Target (a bacterial YCII-related domain-containing protein): MKVIKKTFILLFDPGPNWDEKKEVEEQDYWDKHAKFIDKLFTKGKVVITGPIIHYDRIVIIYDAKDESEIRITFKDDPFIKNGILYLESVMEWNIRLDQRDK

Starting design (a 72-residue minibinder): SEELREMQRMARRRGVRFIKEVKRAGPEGASEEDQEKAAELKELVMQLIQAELSGDEAAARRLTAEIARVLQ

Structure prediction before any mutation:
Amino acid sequence: MKVIKKTFILLFDPGPNWDEKKEVEEQDYWDKHAKFIDKLFTKGKVVITGPIIHYDRIVIIYDAKDESEIRITFKDDPFIKNGILYLESVMEWNIRLDQRDK
Amino acid sequence: SEELREMQRMARRRGVRFIKEVKRAGPEGASEEDQEKAAELKELVMQLIQAELSGDEAAARRLTAEIARVLQ
């Protein structure tokens, strides 16, 4: 149930266990991470996500009450727990236009 | 504070960068001392990430300082 929500840009950078020779979907723990993200997507929390092409950085557009909720949630992300990624930035943004709105 | 959060960010980035450079160099390209530093930094960076997510500011400050010390 969402009483109050805001939209955030989440930036994830490679962590100490990131393998530079592998794409994100080839990293250790990918299957567990994908299931974690899929659950959040099904709940409507993860809105849009994907790696930035030619960069070792992942973006998630995320709906949450506040930054605290985000940090608590991603403590359980298998990629975070195992040092594949870390959450570099949490930035609330003011969406002025959204062609993909549904 | 903002300055403390920036120091934390820098410690994470520098620590991960060092770990990656040692890994890229491989066992024949990196000294045993550097390999030991990389292993220590891996543990410290993992702990810093978890402290930041848990909101444990005292641990995050301590770990940030320790990472900076190892990198000197």
């Amino acid at each position: 149930m969402k009483v109050i929500k805001k939209t955030f840009i989440l930036l994830f950078d490679p962590g100490p266990n990131w393998d530079e020779k592998k794409e994100v979907e080839e990293q250790d723990y990918w299957d567990k991470h994908a299931k974690f993200i899929d659950k959040l997507f099904t709940k409507g929390k993860v809105v849009i996500t994907g790696p930035i092409i030619h960069y070792d950085r992942i973006v998630i557009i995320y709906d949450a009450k506040d930054e605290s909720e985000i940090r608590i949630t991603f403590k359980d992300d298998p990629f975070i727990k195992n040092g594949i990624l870390y959450l570099e930035s949490v930035m609330e943004w003011n969406i002025r236009l959204d062609q993909r709105d549904k | 504070s903002e300055e403390l959060r920036e120091m934390q960010r820098m410690a994470r980035r520098r620590g991960v960068r060092f770990i990656k450079e040692v890994k890229r160099a491989g066992p024949e390209g990196a000294s045993e001392e550097d390999q030991e530093k990389a292993a220590e930094l891996k543990e410290l960076v993992m702990q810093l990430i978890q402290a930041e997510l848990s909101g444990d500011e005292a641990a995050a400050r301590r770990l940030t300082a320790e990472i900076a010390r190892v990198l000197q």

The site combined a target loop running from G15 to E20, strand residues P14 and Y86 to E88, and a helical region including R71, K75 and I80 to N82. Helix 1 of the starting binder lay against the loop and Y86, with arginines forming salt bridges to target E20, E67 and E88. Helix 2 ran from target P16 and N17, past Y86, to R71 and K75. All structures and binding effects described here were computed, not measured.

## Variant 1: K20Q

The K20Q form of the binder was predicted to grip the target far more tightly than the starting design. In helix 1, lysine had only rested against target E20. Glutamine kept that contact and added hydrogen bonds to the backbone of target G15 and W18, while binder K23 gained bonds to the backbone of P16 and W18. An amide can both donate and accept hydrogen bonds, which probably suited this loop. The variant became the current lead.

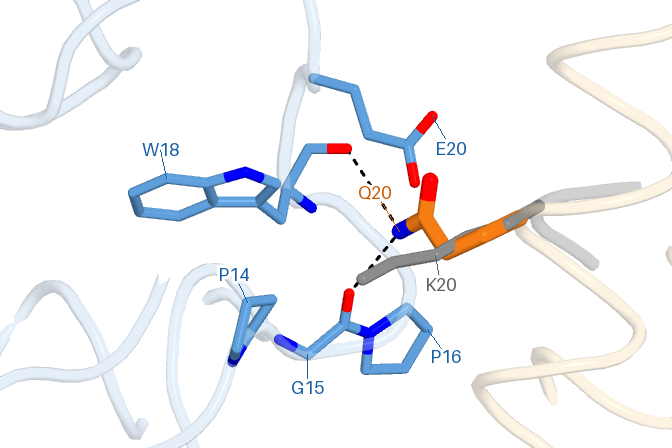
K20Q beside target P14, G15, P16, W18 and E20, with the old side chain gray, the new one orange and target residues blue. In every panel, a dashed line is a polar contact in that particular model; the text goes by what most predictions agree on, which may be fewer bonds.

## Variant 2: V16Y

With V16Y in place, predicted binding fell sharply. Valine in helix 1 had packed against target G15 and P16, whereas the tyrosine variant could not be placed reliably on the target. The ring was probably too large for so close an approach to the loop.

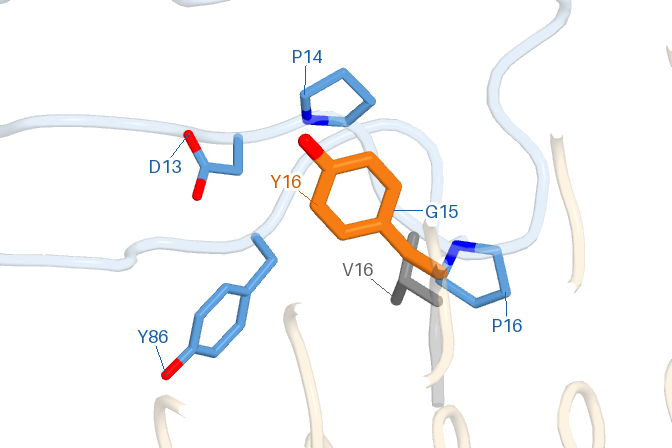
V16Y with target D13, P14, G15, P16 and Y86.

## Variant 3: Q20M

Per the model, binding after Q20M moved neither up nor down appreciably. Methionine gave up the backbone hydrogen bonds but packed against target P16, W18 and E20. Packing by a flexible, uncharged side chain apparently compensated for the polar contacts. The current lead kept Q20.

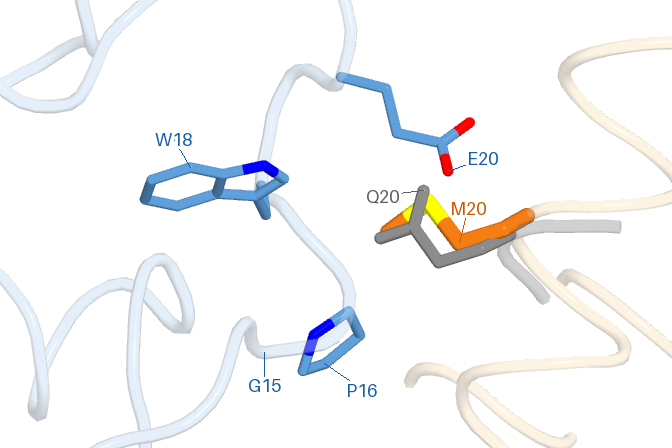
Q20M with target G15, P16, W18 and E20.

## Variant 4: G29S

G29S was assessed as probably a neutral change. Neither glycine nor serine in this binder loop made a lasting contact with the target, and the replacement was not kept.

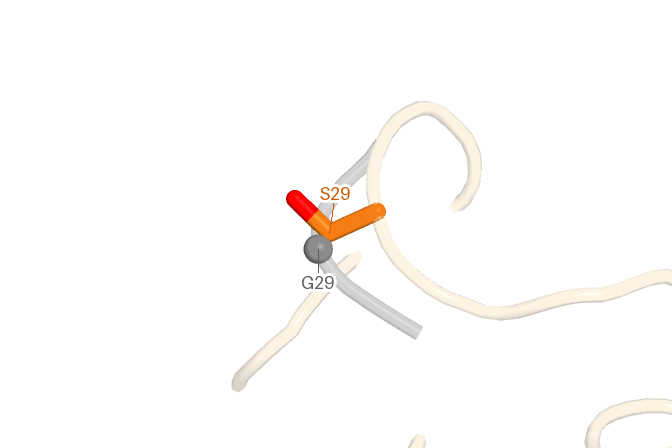
G29S, with no target residue near enough to be drawn.

## Variant 5: R13I

With R13I in place, the modelled target was engaged about as well as by the current lead. Arginine in helix 1 had formed a salt bridge with target E88, and in the starting design had also sat near the like-charged target R57. Isoleucine only grazed Y86. The lost attraction and any relieved repulsion may have cancelled. R13 was retained.

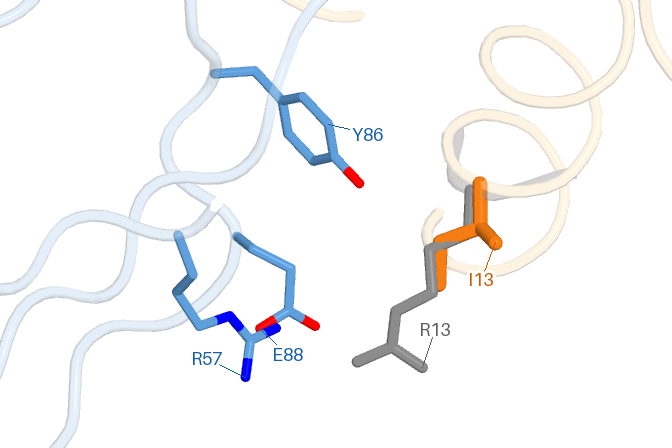
R13I with target R57, Y86 and E88.

## Variant 6: V45R and I49W

Together, V45R and I49W were expected to compromise binding severely. In helix 2, V45 had lain against target P16 and I49 against Y86, and the variant yielded no dependable bound arrangement. Both replacements added bulk, and one added charge, at nonpolar contacts. Crowding was plausible, but their effects could not be separated.

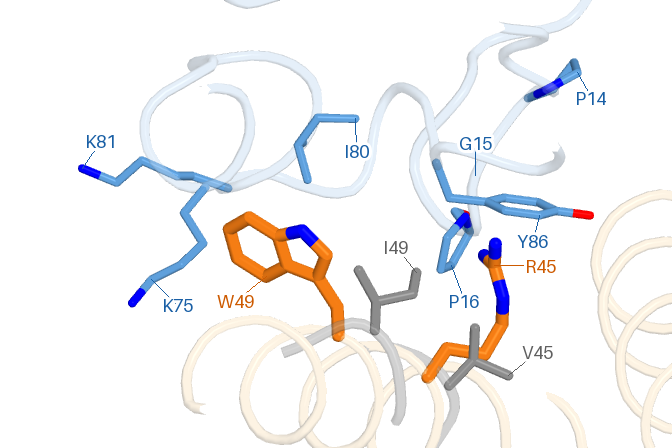
I49W and V45R, laid onto the earlier design's pose, with target P14, G15, P16, K75, I80, K81 and Y86.

## Variant 7: Q20F

The Q20F form was predicted to hold the target far less tightly. The model found no convincing placement for it, leaving nothing in place of glutamine's bonds to target G15 and W18. Since methionine had been tolerated, the bulk and rigidity of the ring were likelier causes than its nonpolar character.

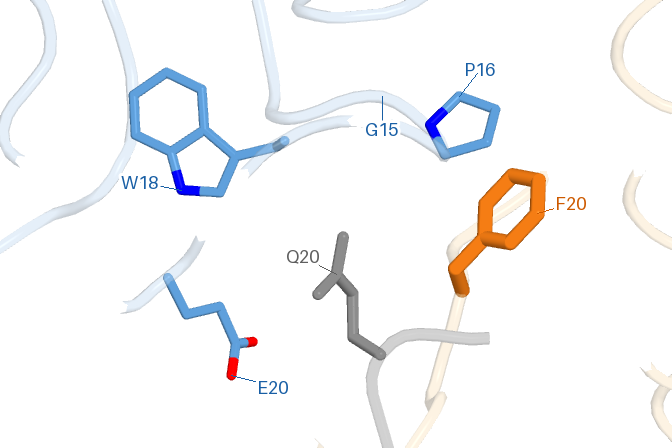
Q20F, laid onto the earlier design's pose, with target G15, P16, W18 and E20.

## Variant 8: I49V

With I49V in place, computed binding rose. Valine packed against target Y86 as isoleucine had, and binder M46 lost its contact with target G83. These contacts did not explain the gain, although a side chain one carbon smaller may have let helix 2 sit more comfortably. The variant, carrying Q20 and V49, became the current lead.

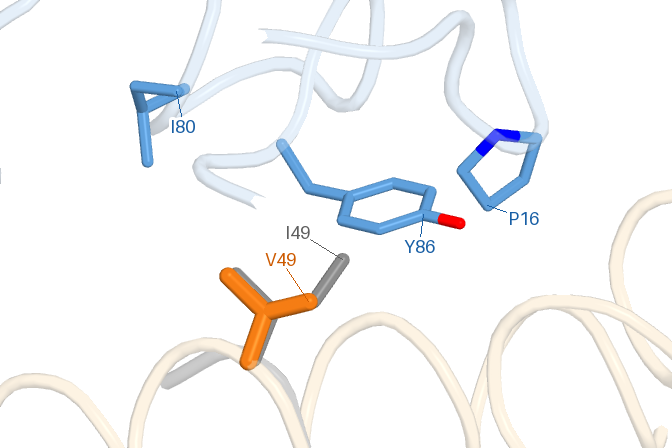
I49V with target P16, I80 and Y86.

## Variant 9: R13M and Q50M

Modelled binding moved upward after R13M and Q50M. M13 gave up the salt bridge to target E88 and only brushed Y86. In helix 2, Q50 had skimmed target K75, I80 and K81, whereas M50 packed against K75, presumably along its hydrocarbon stem. Elsewhere in the binder, M46 regained its contact with target G83, R5 no longer sat near the like-charged R71, and R12 lost its salt bridge to E88. Neither replacement was tested alone, so the gain belonged to the pair. Both were carried into the current lead.

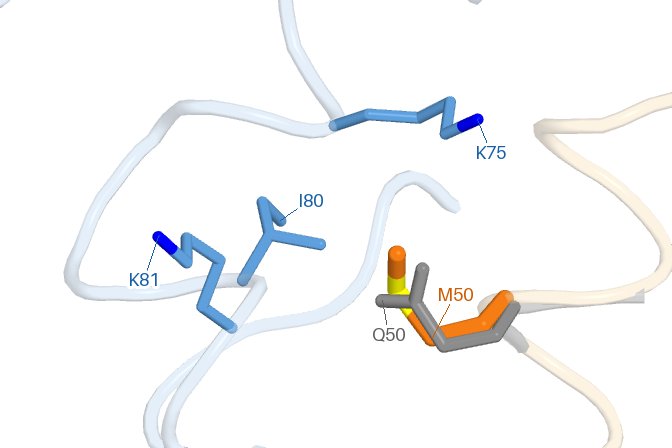
Q50M with target K75, I80 and K81.

## Variant 10: Q20D

Q20D was judged likely to give a much worse binder. No trustworthy complex was obtained. Aspartate is shorter than glutamine and cannot donate hydrogen bonds to backbone carbonyls such as those of target G15 and W18. Its charge may also have been repelled by target E20.

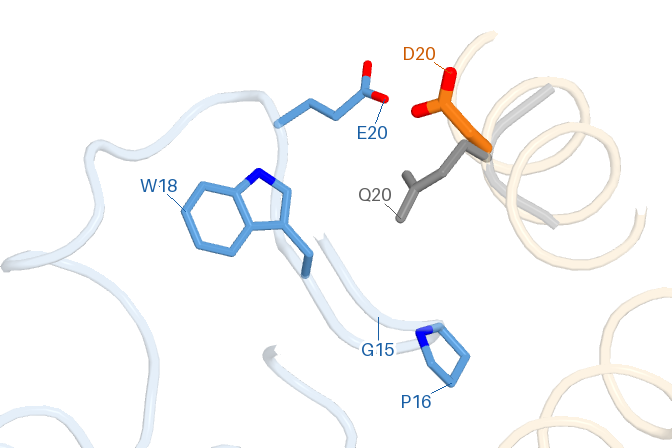
Q20D with target G15, P16, W18 and E20.

## Variant 11: V49N and M50A

With V49N and M50A in place, the target was predicted to be engaged far worse than by the current lead. N49 made only marginal contact with target Y86, and A50 no longer reached K75. Binder V16 also lost its packing on target P16, and S54 its hydrogen bond to K75. Removing two adjacent nonpolar contacts probably loosened helix 2, though the share of each was unknown.

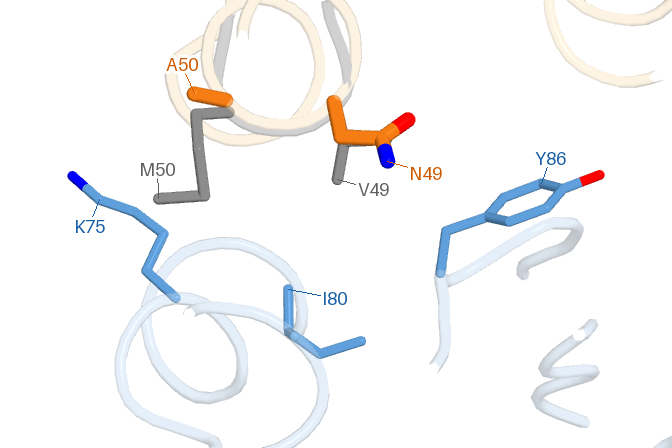
V49N and M50A with target K75, I80 and Y86.

## Variant 12: R12Y and I19Q

The combination of R12Y and I19Q would probably impair binding greatly. In helix 1, R12 had lain against target Y86 and I19 against P16, and the variant's position on the target was uncertain. A rigid ring may have fitted poorly where the flexible arginine had been, or a polar amide may have covered the proline poorly. Either could have been responsible.

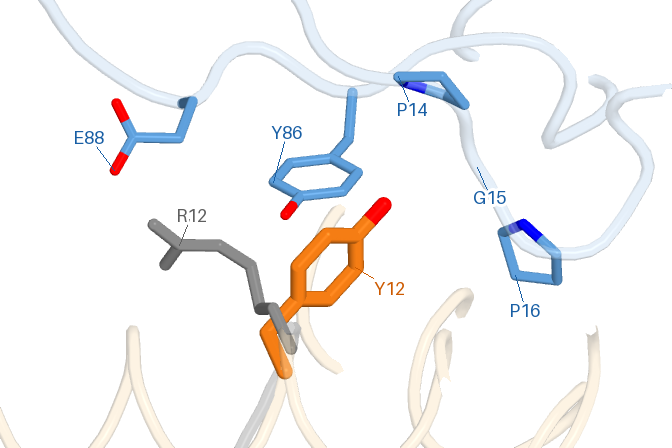
R12Y, laid onto the earlier design's pose, with target P14, G15, P16, Y86 and E88.

## Variant 13: V16S and V45W

The form carrying V16S and V45W was computed to grip the target much less tightly. S16 lost valine's packing on target G15 and P16 and only grazed P14. W45 spread across G15, P16 and Y86, where valine had contacted P16, but binder Q20 lost its hydrogen bonds to G15 and W18. The pair appeared to have shifted the loop relative to helix 1, at a cost that the broader tryptophan contact did not repay.

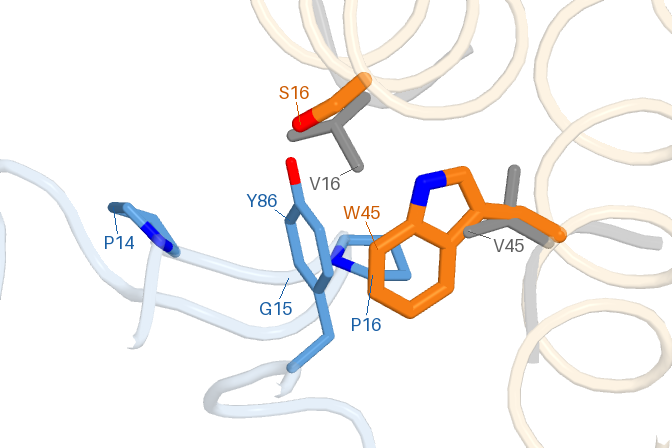
V45W and V16S with target P14, G15, P16 and Y86.

## Variant 14: L53D

With L53D in place, predicted binding dropped steeply. Leucine in helix 2 had packed against target R71 and K75, and the aspartate variant had no well-defined binding mode. Although both target residues are positively charged, their long stems offer a nonpolar surface, which a short carboxylate probably could not cover.

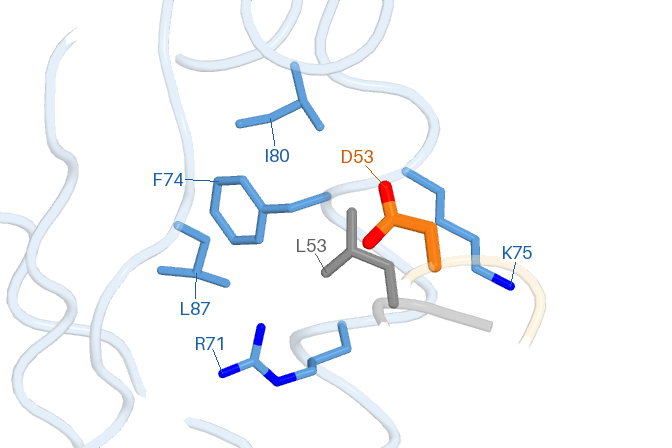
L53D with target R71, F74, K75, I80 and L87.

## Variant 15: R9K and Q20K

Per the model, binding after R9K and Q20K moved far downward. K9 preserved the salt bridge from helix 1 to target E88. K20 still rested against target E20 but lacked glutamine's backbone bonds, and binder K23 lost its bond to W18. Because Q20K reversed the replacement isolated in variant 1, it was the likelier cause.

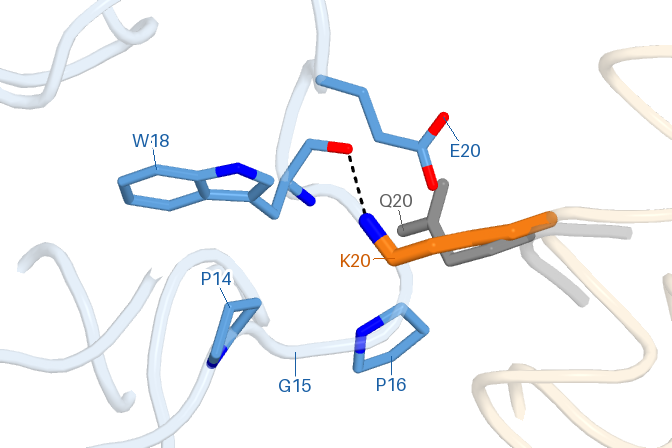
Q20K with target P14, G15, P16, W18 and E20.

## Variant 16: R9Y and Q20W

R9Y with Q20W was assessed as probably a much weaker binder. Y9 touched target E88 but could not form the salt bridge. W20 packed against target P14 and E20 and kept a hydrogen bond to the G15 backbone, but had none to W18. The result agreed with the poor predicted fit of phenylalanine at position 20, although the lost charge pair may also have contributed.

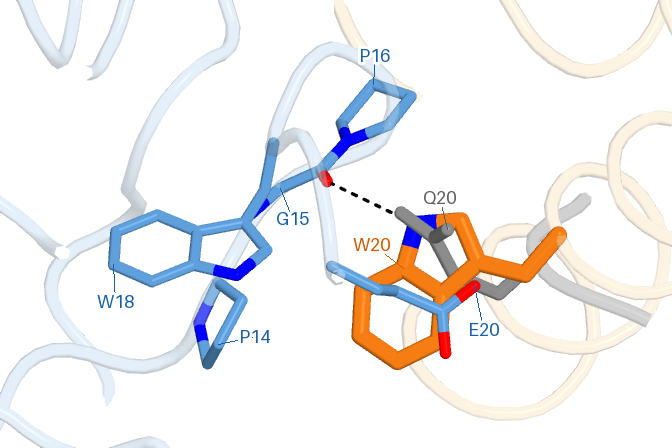
Q20W with target P14, G15, P16, W18 and E20.

## Variant 17: K23A

With K23A in place, the modelled target was engaged far worse than by the current lead. Lysine in helix 1 had hydrogen-bonded to the backbone of target P16 and W18, and alanine made no persistent contact. Binder Q20 also lost its bonds to G15 and W18, and binder K42 its bond to N17. A new hydrogen bond from binder R12 to target Y86 did not compensate. K23 therefore appeared to support a wider network that held the loop.

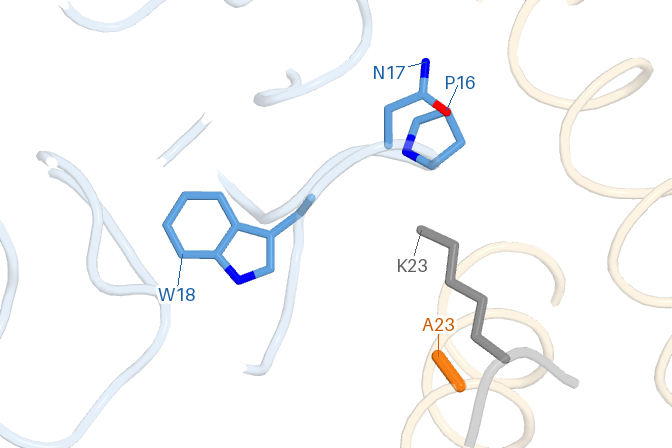
K23A with target P16, N17 and W18.

## Variant 18: L53E

If L53E were made, binding would probably be badly compromised. Leucine's packing on target R71 and K75 gave way to a complex that could not be modelled with confidence. The extra reach of glutamate over aspartate did not help, which suggested that nonpolar contact mattered more here than complementary charge.

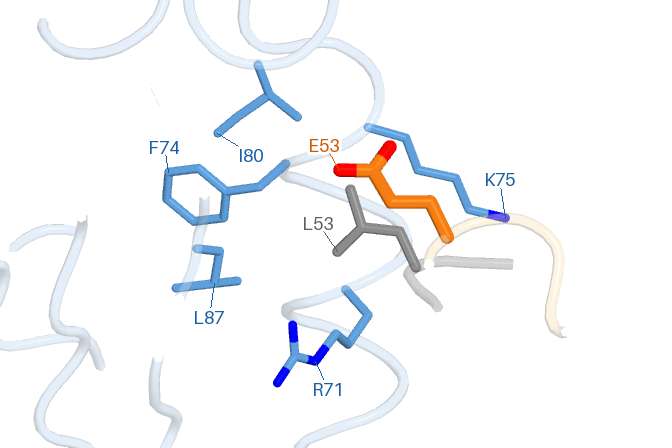
L53E with target R71, F74, K75, I80 and L87.

## Variant 19: R9N and L53D

The form carrying R9N and L53D was predicted to hold the target far less tightly, and its placement was unreliable. The replacements removed the charge that had paired with target E88 and the leucine that had covered R71 and K75. L53D alone had produced a similar predicted loss, so the effect of R9N remained unresolved.

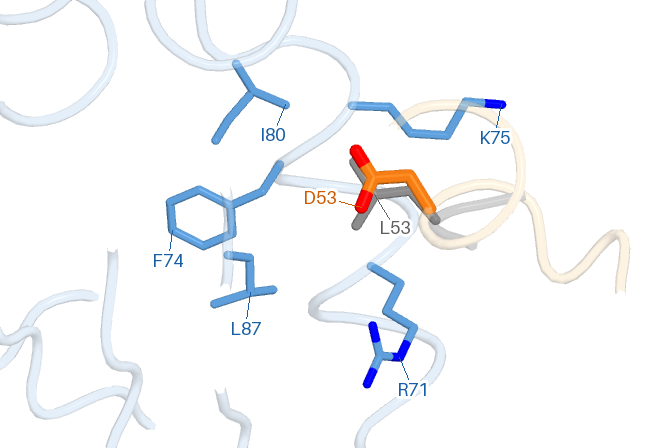
L53D, laid onto the earlier design's pose, with target R71, F74, K75, I80 and L87.

## Best design and the target's preferences

The best design was variant 9, which carried R13M, K20Q, I49V and Q50M. It was predicted to bind far better than the starting design, through a confidently modelled interface.

Final sequence: SEELREMQRMARMRGVRFIQEVKRAGPEGASEEDQEKAAELKELVMQLVMAELSGDEAAARRLTAEIARVLQ

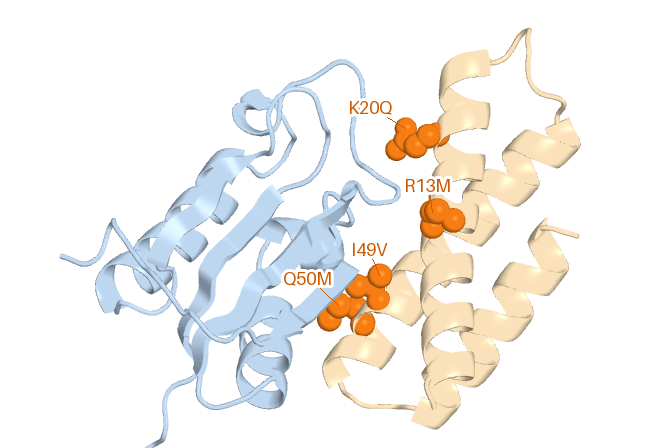
The whole final complex, with the target pale blue, the binder pale orange and the side chains that differ from the start as orange spheres.

At the target loop, the predictions favored binder Q20 and K23 bonding to the backbone of G15, P16 and W18, with K42 bonding to N17 and R24 pairing with E20. Position 20 suited a flexible, uncharged side chain: methionine matched glutamine, whereas variants with aromatic or charged residues fared much worse. Binder V16, I19 and V45 covered target P16, and V49 and R12 lay against Y86. Compact nonpolar residues were favored at 16, 45 and 49, although the evidence at 12, 19 and 45 came only from paired replacements.

At the helical region of the target, the predictions favored nonpolar packing against R71 and K75, supplied by binder L53 and M50, alongside the hydrogen bond from S54 to K75. Binder M46 covered target N82 and G83. R9 kept a salt bridge to target E88, while the one from R13 was dispensable. The changes to avoid, according to the model, were large rings at 16 or 20, shortening K23 to alanine, and an acidic residue at 20 or 53.